The target was bacterial 6-carboxy-5,6,7,8-tetrahydropterin synthase.

Target sequence: MYTVIKRIEVSASHRLHLSYQSKCENLHGHNWVITVYCRARELNEDGMVVDFTKIKTMVKDRLDHRDLNEVLPFNPTAENIARWVCDNVDCCYKVEVRESEGNVAVYEED

Starting nanobody (numbered sequentially along the chain): QVQLVESGGGLVQPGRSLRLSCAASGYIKSTATMAWYRQAPGKQRELVASIYSDGNAYYADSVKGRFTISRDNGKNTVYLQMNSLKPEDTAVYYCNVGLYDYWGQGTQVTVSS

Co-folded model of the target and the binder:
């Protein structure tokens, strides 16, 4: 089993819809760190699990320098971002989303 | 490369129904999210509905209770059942899959008397 890991930094703003009053309901920005874990039993014809540049491009083009509430089809919590990236990147089985220092959400298939 | 083909749009009277379809060709990860967006003239493209591969769905407030998103994972096809159509639903409707920044040509929906 081959595993590749890609760490991507994204600058984006968001606000959250919460059941209680919070500063998070106001638009604010983070430097997100998204770590994408991909695996395959067999390499492709180029000898890769997946192209690292393709992972970076797919995630950055959608999220970087964007208002996440405008581009994502859900309440943009770190947990929801982690699942969405994992669900939508080829060969991906795990994503870690760091919202800020010490605040990390992890989504993993199975 | 994934290609998206939207269909099912048309001209209808208010209160009527339409069903949109979008077939994706090429490889799609089995967990990929599918979604419908729409864009009216002079407005920004907006989310209408989205659906995860497990069938869990999300709707914009403006369409809740009137529209239903569904998908057929075996055919890589997403549907939008649009009931009780209103003139403000007039737009070009686009489907989207996963992280791809591809919007296709769309299908026109026009609701007028």
């Amino acid at each position: 089993m081959y595993t590749v890991i890609k760490r991507i930094e994204v600058s984006a703003s968001h606000r959250l819809h919460l059941s209680y009053q919070s500063k998070c309901e106001n638009l604010h920005g983070h430097n997100w760190v998204i770590t994408v874990y991909c695996r395959a039993r067999e390499l492709n014809e180029d000898g890769m699990v997946v192209d690292f540049t393709k992972i970076k491009t797919m995630v950055k083009d959608r999220l970087d320098h964007r208002d996440l509430n405008e581009v994502l089809p859900f309440n943009p919590t770190a947990e929801n971002i982690a699942r969405w990236v994992c669900d939508n990147v080829d060969c991906c089985y795990k994503v870690e989303v760091r919202e800020s220092e010490g605040n990390v959400a992890v989504y993993e298939e199975d | 490369q994934v290609q998206l083909v939207e269909s099912g749009g048309g001209l209808v009277q208010p209160g009527r129904s339409l069903r949109l379809s979008c077939a994706a060709s090429g490889y799609i990860k089995s967990t990929a999210t599918m979604a419908w967006y729409r864009q009216a003239p002079g407005k920004q493209r907006e989310l209408v509905a989205s659906i995860y591969s497990d069938g869990n769905a999300y709707y914009a407030d403006s369409v809740k209770g009137r529209f239903t998103i569904s998908r057929d994972n075996g055919k890589n096809t997403v549907y939008l059942q649009m009931n009780s159509l209103k003139p403000e639903d007039t737009a070009v409707y686009y489907c989207n899959v996963g992280l791809y920044d591809y919007w296709g040509q769309g299908t026109q929906v026009t609701v007028s008397s």

All structures and binding effects described here were predicted by computation, and none was measured.

## Step 1: T31V, A32E, Y52G

In the binder's CDR1, T31 lay against target D87, and both T31 and A32 hydrogen-bonded to its backbone. In CDR2, Y52 rested on target R83. In silico, the variant's affinity declined relative to the starting design, which remained the parent sequence. No reliable binding geometry emerged. Losing the threonine hydroxyl, removing the ring or placing an acid near D87 could each have contributed.

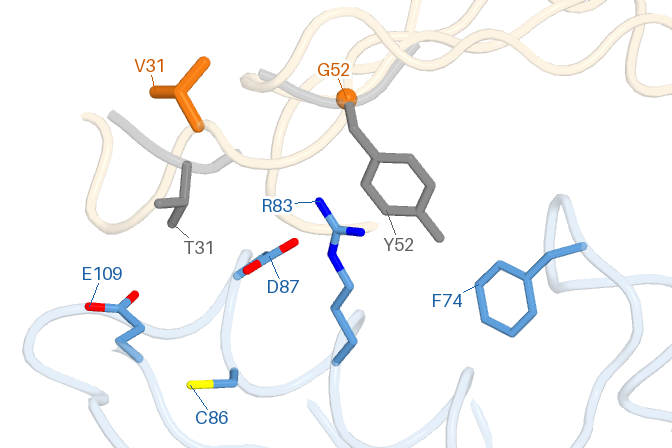
T31V and Y52G, laid onto the earlier pose near target F74, R83 and D87, with old side chains gray, new ones orange and target residues blue. In every panel, a dashed line is a polar contact in that particular model; only those that persist from model to model count as bonds in the text.

## Step 2: A32K, S50W, G98H

Binder A32 and G98 made backbone hydrogen bonds with target D87 and R62, respectively, while binder S50 grazed target P73. The variant was predicted to bind worse and was dropped. It could not be placed with confidence. All three side chains grew, so crowding was a plausible cause.

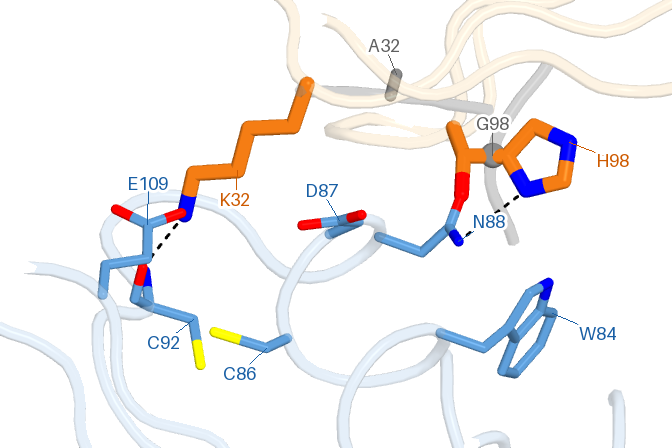
A32K and G98H near target W84, D87 and N88.

## Step 3: S50F

The small CDR2 residue S50 only just reached target P73. With S50F, the complex was expected to be more stable, and the edit was carried forward. The phenylalanine lay against target P73 and W84, and binder T33 gained close contact with target N88. The ring probably covered a nonpolar patch that serine had left open.

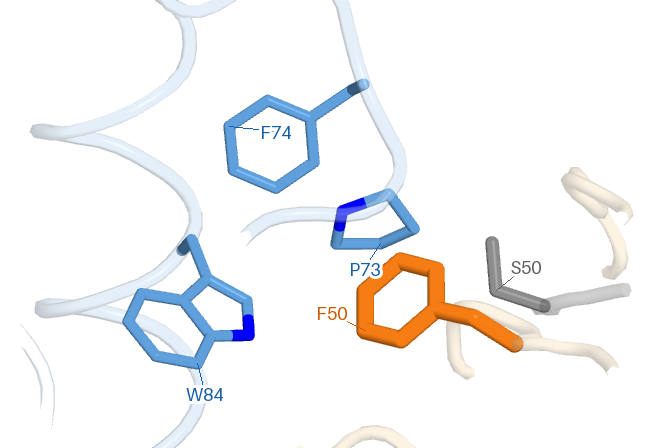
S50F beside target P73, F74 and W84.

## Step 4: Y52W, L99I

Binder Y52 rested on target R83, and L99 in CDR3 contacted target M58, R62, W84 and N88. Computed affinity improved over the parent sequence, and both edits were retained. W52 spanned target F74, R83 and W84, I99 kept the leucine's partners except R62, and binder Y100 gained contact with target K54. The broader indole ring offered a likely explanation, although the edits were not tested separately.

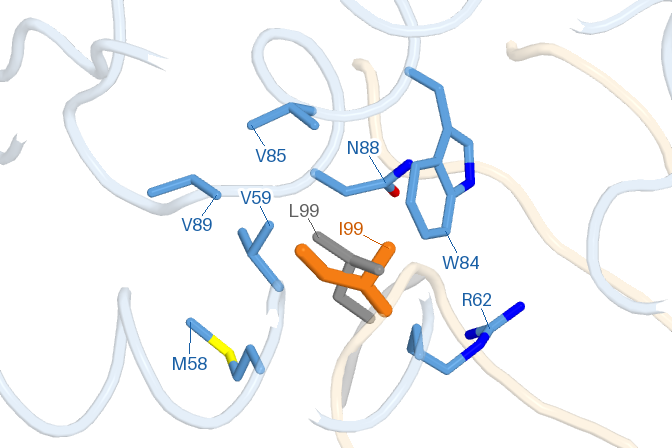
L99I among target M58, R62, W84 and N88.

## Step 5: F50S

This reversion removed the binder ring that now touched target P73, F74 and W84. The variant was set aside, with weaker predicted binding. Serine still touched P73 and hydrogen-bonded to its backbone, but binder T33 and Y100 lost their packing against target N88 and K54, respectively. The polar bond apparently could not replace the nonpolar surface that phenylalanine buried.

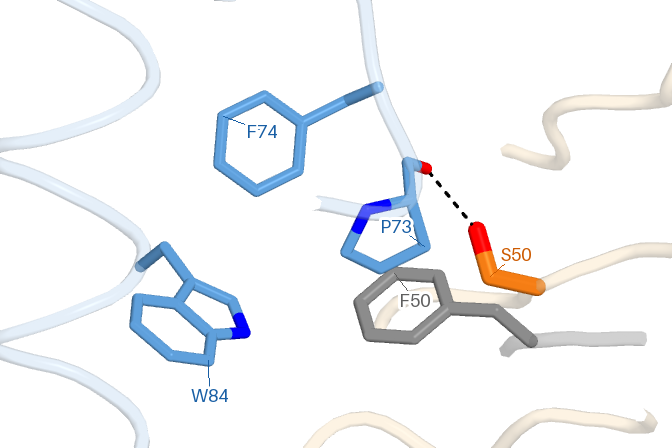
F50S beside target P73, F74 and W84.

## Step 6: Y27D

Y27 in CDR1 made only glancing contact with target D90. With Y27D, the modelled complex was about as stable as before, and the parent sequence was kept. Aspartate found no lasting partner, suggesting that this peripheral position contributed little.

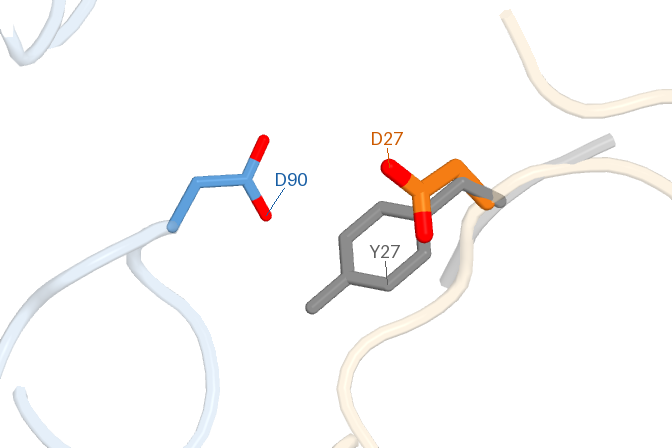
Y27D near target D90.

## Step 7: T31I, Y100V

Binder T31 engaged target D87. Binder Y100 lay against target K54 and M58 and hydrogen-bonded to target N88 and D90. In silico, affinity fell far below that of the parent sequence, and neither edit was retained. The variant had no well-defined placement. Both edits removed hydroxyl groups, so lost hydrogen bonds were a possible cause, but their shares could not be separated.

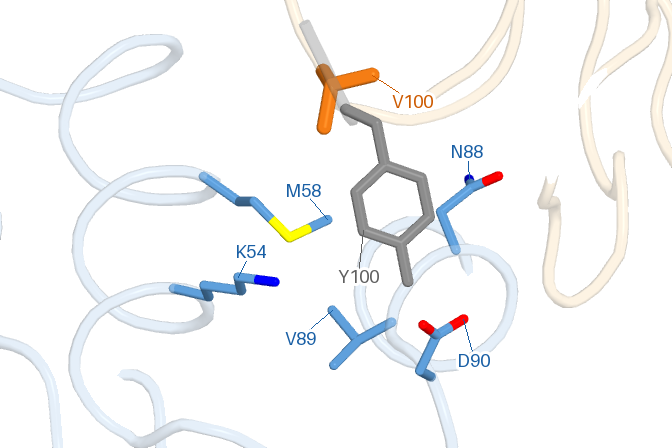
Y100V near target K54, M58, N88 and D90.

## Step 8: T33A, F50S

Binder T33 held target N88 through backbone and side-chain hydrogen bonds, while binder F50 covered target P73, F74 and W84. The variant was predicted to bind far worse and was discarded. No dependable complex was obtained. Because F50S alone had cost less in the same parent sequence, T33A probably added to the damage by removing the side-chain bond to N88.

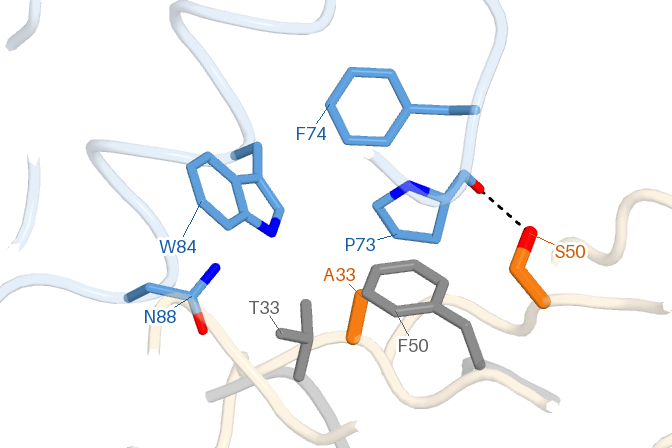
F50S and T33A with target P73, F74, W84 and N88.

## Step 9: T33I, Y58F, Y100W

Binder T33 bonded to target N88, binder Y58 rested on target P73 and F74, and binder Y100 reached target K54, M58, N88 and D90. With these edits, the complex was expected to be much less stable, so the parent sequence stood. The binding geometry was uncertain. Lost hydrogen bonds at binder positions 33 and 100 may have mattered, though no single edit could be blamed.

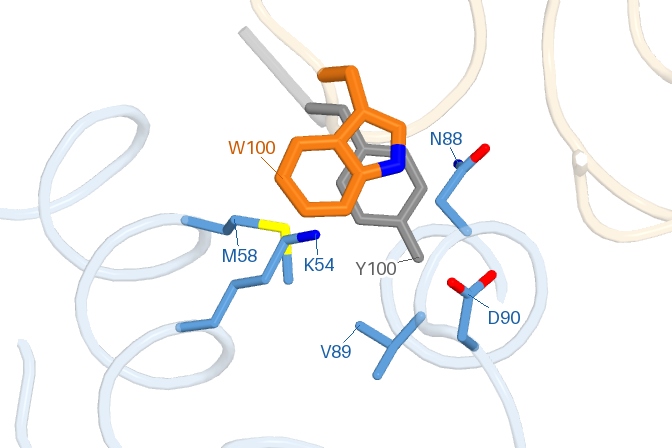
Y100W, laid onto the earlier pose, near target K54, M58, N88 and D90.

## Step 10: G98A

The backbone of G98 in CDR3 hydrogen-bonded to target R62. The variant's computed affinity was on par with the parent sequence, and the edit was not adopted. Alanine touched target N88, but the R62 bond disappeared, as did the contact of binder Y100 with target K54. The gain and losses may have cancelled.

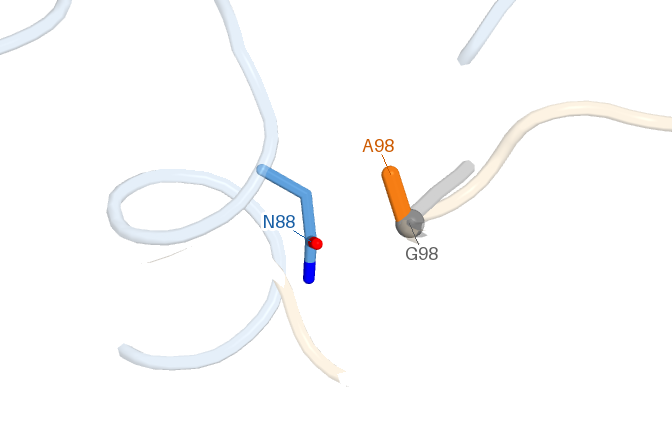
G98A beside target N88.

## Step 11: Y27S

This edit replaced the binder tyrosine that brushed target D90 with a small polar residue. Predicted binding showed no real gain or loss, and Y27 stayed. Like aspartate before it, serine made no persistent contact, again suggesting that the ring was dispensable in this parent sequence.

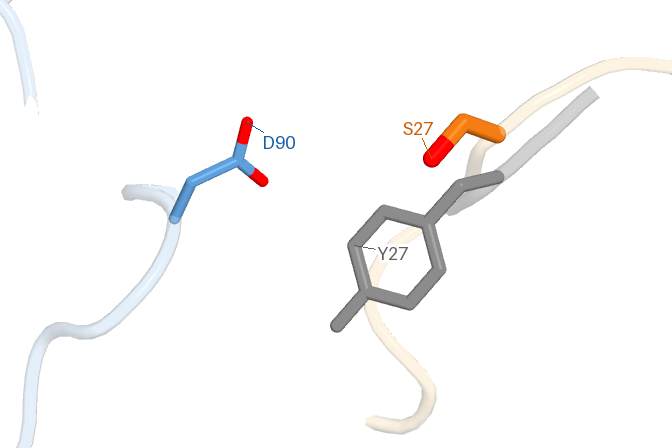
Y27S near target D90.

## Step 12: T31H

Binder T31 sat against target D87 and hydrogen-bonded to its backbone. With T31H, the modelled complex was less stable, and the edit was rejected. Histidine still touched D87 but bonded to target E109 instead. Binder K29 gained contact with D87, while binder T33 and Y100 lost packing against target N88 and K54. The larger side chain probably could not reproduce threonine's short link to the backbone.

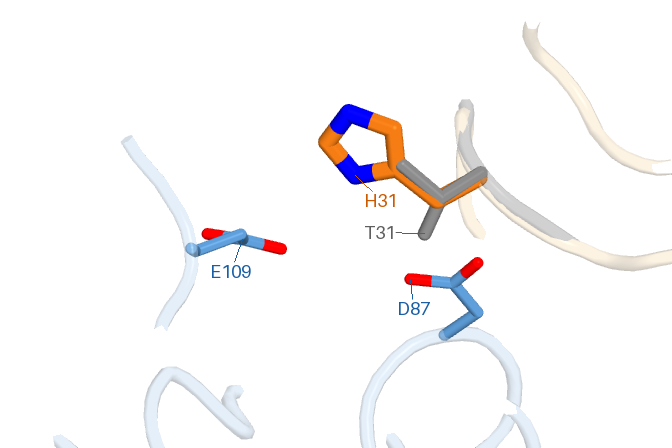
T31H with target D87 and E109.

## Step 13: T31N

This edit put an amide in place of the binder threonine bonded to the backbone of target D87. In silico, affinity declined relative to the parent sequence, which was kept. Asparagine also stayed against D87 and switched its hydrogen bond to target E109, this time without losses elsewhere. Together, the two single edits suggested that the bond to the D87 backbone was worth more than one to E109.

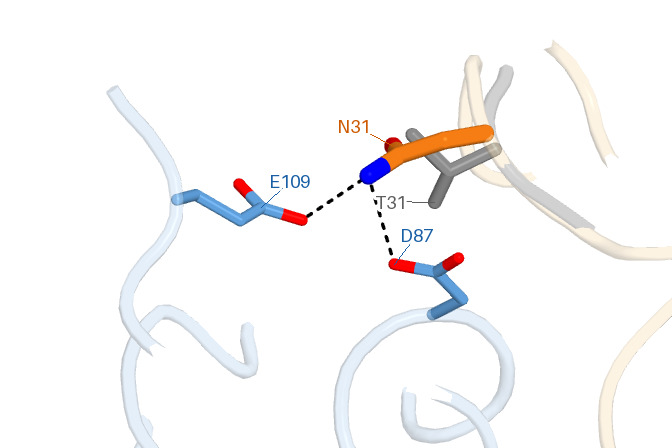
T31N with target D87 and E109.

## Step 14: W52L

Binder W52 stretched across target F74, R83 and W84. The variant was dropped, with far weaker predicted binding. Leucine touched target P73 and F74 instead, and the surrounding contacts shifted. Binder Y58 reached target E70 and V71, while binder T33, L47 and F50 lost packing against target N88, P73 and F74, respectively. A broad, flat ring against R83 and W84 therefore seemed to help hold the whole binder in position.

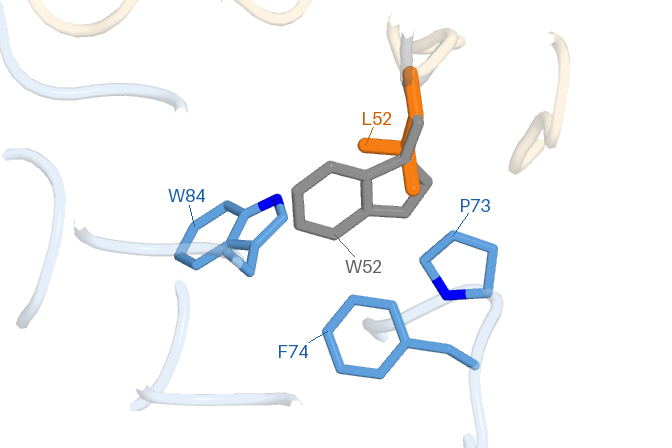
W52L near target P73, F74 and W84, with the old binder laid onto the new pose.

## Step 15: D54L

D54 in CDR2 formed a salt bridge with target R83. With D54L, the complex was predicted to be less stable, and aspartate was retained. Leucine only skimmed R83, and binder T33 no longer sat snugly against target N88. The likely cost was the loss of a negative partner for the arginine's positive charge.

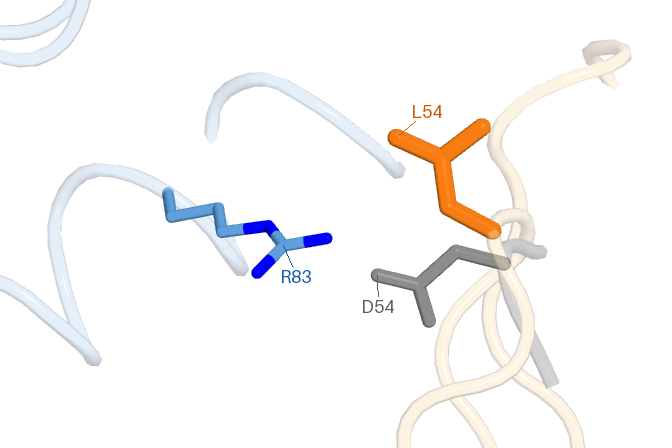
D54L beside target R83.

## Step 16: N96D, Y100D, Y102R

In CDR3, N96 and Y102 made marginal contact with target R62 and K54, respectively, while Y100 engaged target K54, M58, N88 and D90. Computed affinity improved, and the variant became the parent sequence. D96 formed a salt bridge with R62, D100 merely grazed K54 and M58, and R102 had no stable partner. Binder Y27 also settled against target D90. The new charge pair may have outweighed the lost tyrosine contacts, but no variant isolated it.

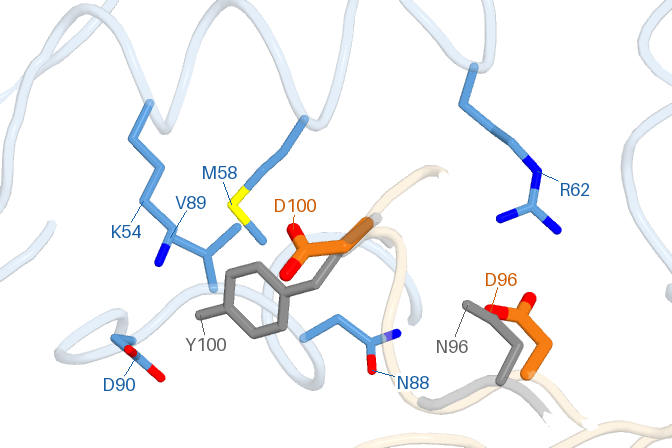
Y100D and N96D near target K54, M58, R62 and D90.

## Step 17: D100G

Binder D100 lay at the fringe of target K54 and M58. The variant was predicted to bind about equally well and was not carried forward. Glycine made only faint contact with target R62, implying that the aspartate side chain had added little.

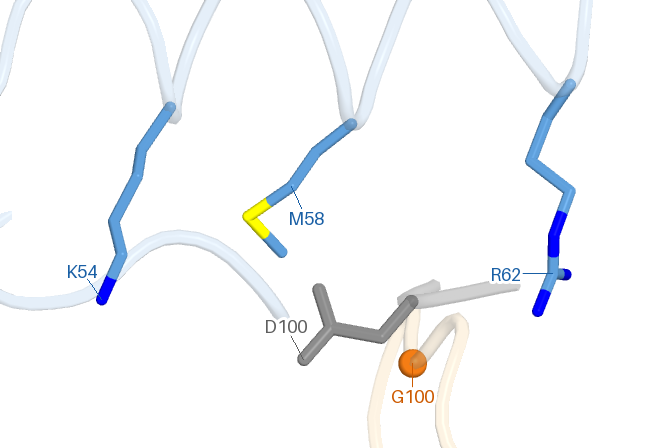
D100G near target K54, M58 and R62.

## Step 18: K29W, T33L, I99L

Binder K29 hydrogen-bonded to the backbone of target C86, V89 and C92 and formed a salt bridge with target E109. Binder T33 held target N88, and binder I99 contacted target M58, W84 and N88. With these edits, the complex was expected to be far less stable, and none was kept. No trustworthy arrangement was found. Leucine at position 99 had been accommodated in the starting design, so suspicion fell mainly on the CDR1 edits, which replaced polar anchors with hydrophobic groups.

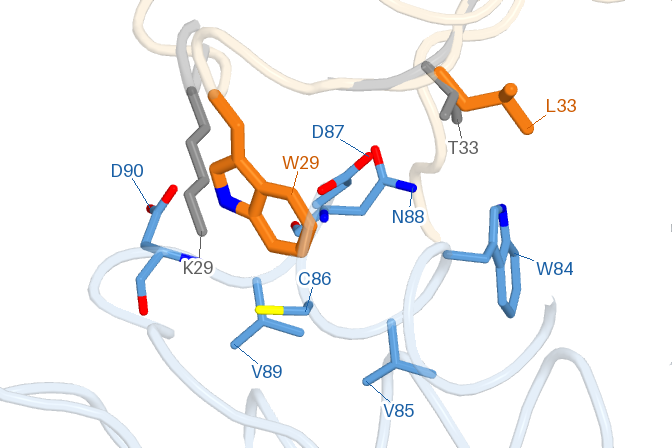
K29W and T33L, laid onto the earlier pose, near target C86, N88 and V89.

## Step 19: D100T

Threonine replaced the binder aspartate that lightly touched target K54 and M58. In silico, affinity improved over the parent sequence, and the edit was retained. The backbone of T100 hydrogen-bonded to target R62. Its branched side chain may have favored a suitable loop shape more than aspartate or glycine did, although the contacts alone did not establish this.

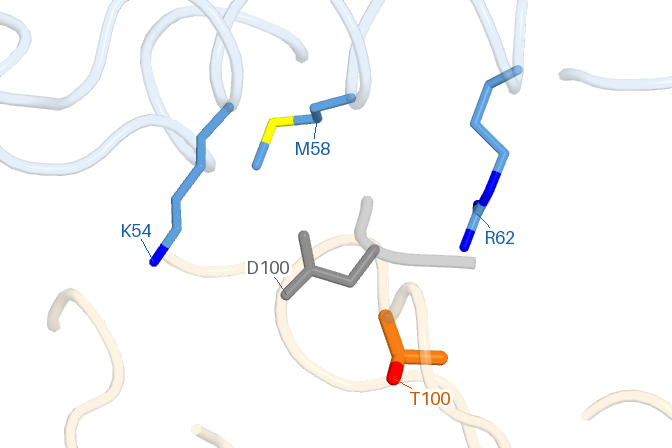
D100T near target K54, M58 and R62.

## Final design and target preferences

The best design carried S50F, Y52W, N96D, L99I, Y100T (by way of Y100D) and Y102R. It was predicted to bind far better than the starting nanobody, with a confidently modelled interface.

Final sequence: QVQLVESGGGLVQPGRSLRLSCAASGYIKSTATMAWYRQAPGKQRELVAFIWSDGNAYYADSVKGRFTISRDNGKNTVYLQMNSLKPEDTAVYYCDVGITDRWGQGTQVTVSS

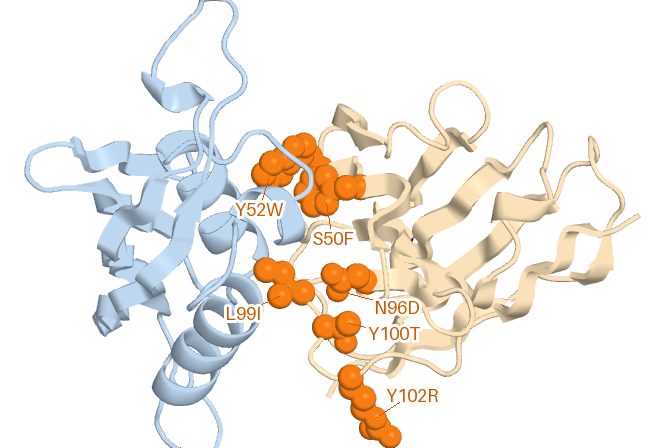
The final complex, with the target pale blue, the binder pale orange and side chains that differ from the start as orange spheres.

The predictions favored aromatic side chains in CDR2, with F50 and W52 covering the target patch formed by P73, F74, R83 and W84. Binder L47 and Y58 flanked target P73, and an acid at binder position 54 paired with target R83. In CDR1, they favored keeping the polar anchors: K29 for target E109 and the nearby backbone, T31 and the A32 backbone for target D87, and T33 for target N88. The preferred CDR3 combined an acid at 96 and threonine at 100, both engaging target R62, with hydrophobic I99 against target M58 and W84. Support for K29, A32, T33, D96 and I99 came only from contacts and combined edits.

The predictions argued against replacing the rings at binder positions 50 and 52 with smaller, nonaromatic groups, removing the charge at 54, or trading the backbone-directed bond of T31 for one to target E109. Every combination that put a nonpolar residue at binder position 29, 31 or 33 also lowered predicted affinity, whereas the single edits tried at 27 and 98 made little difference.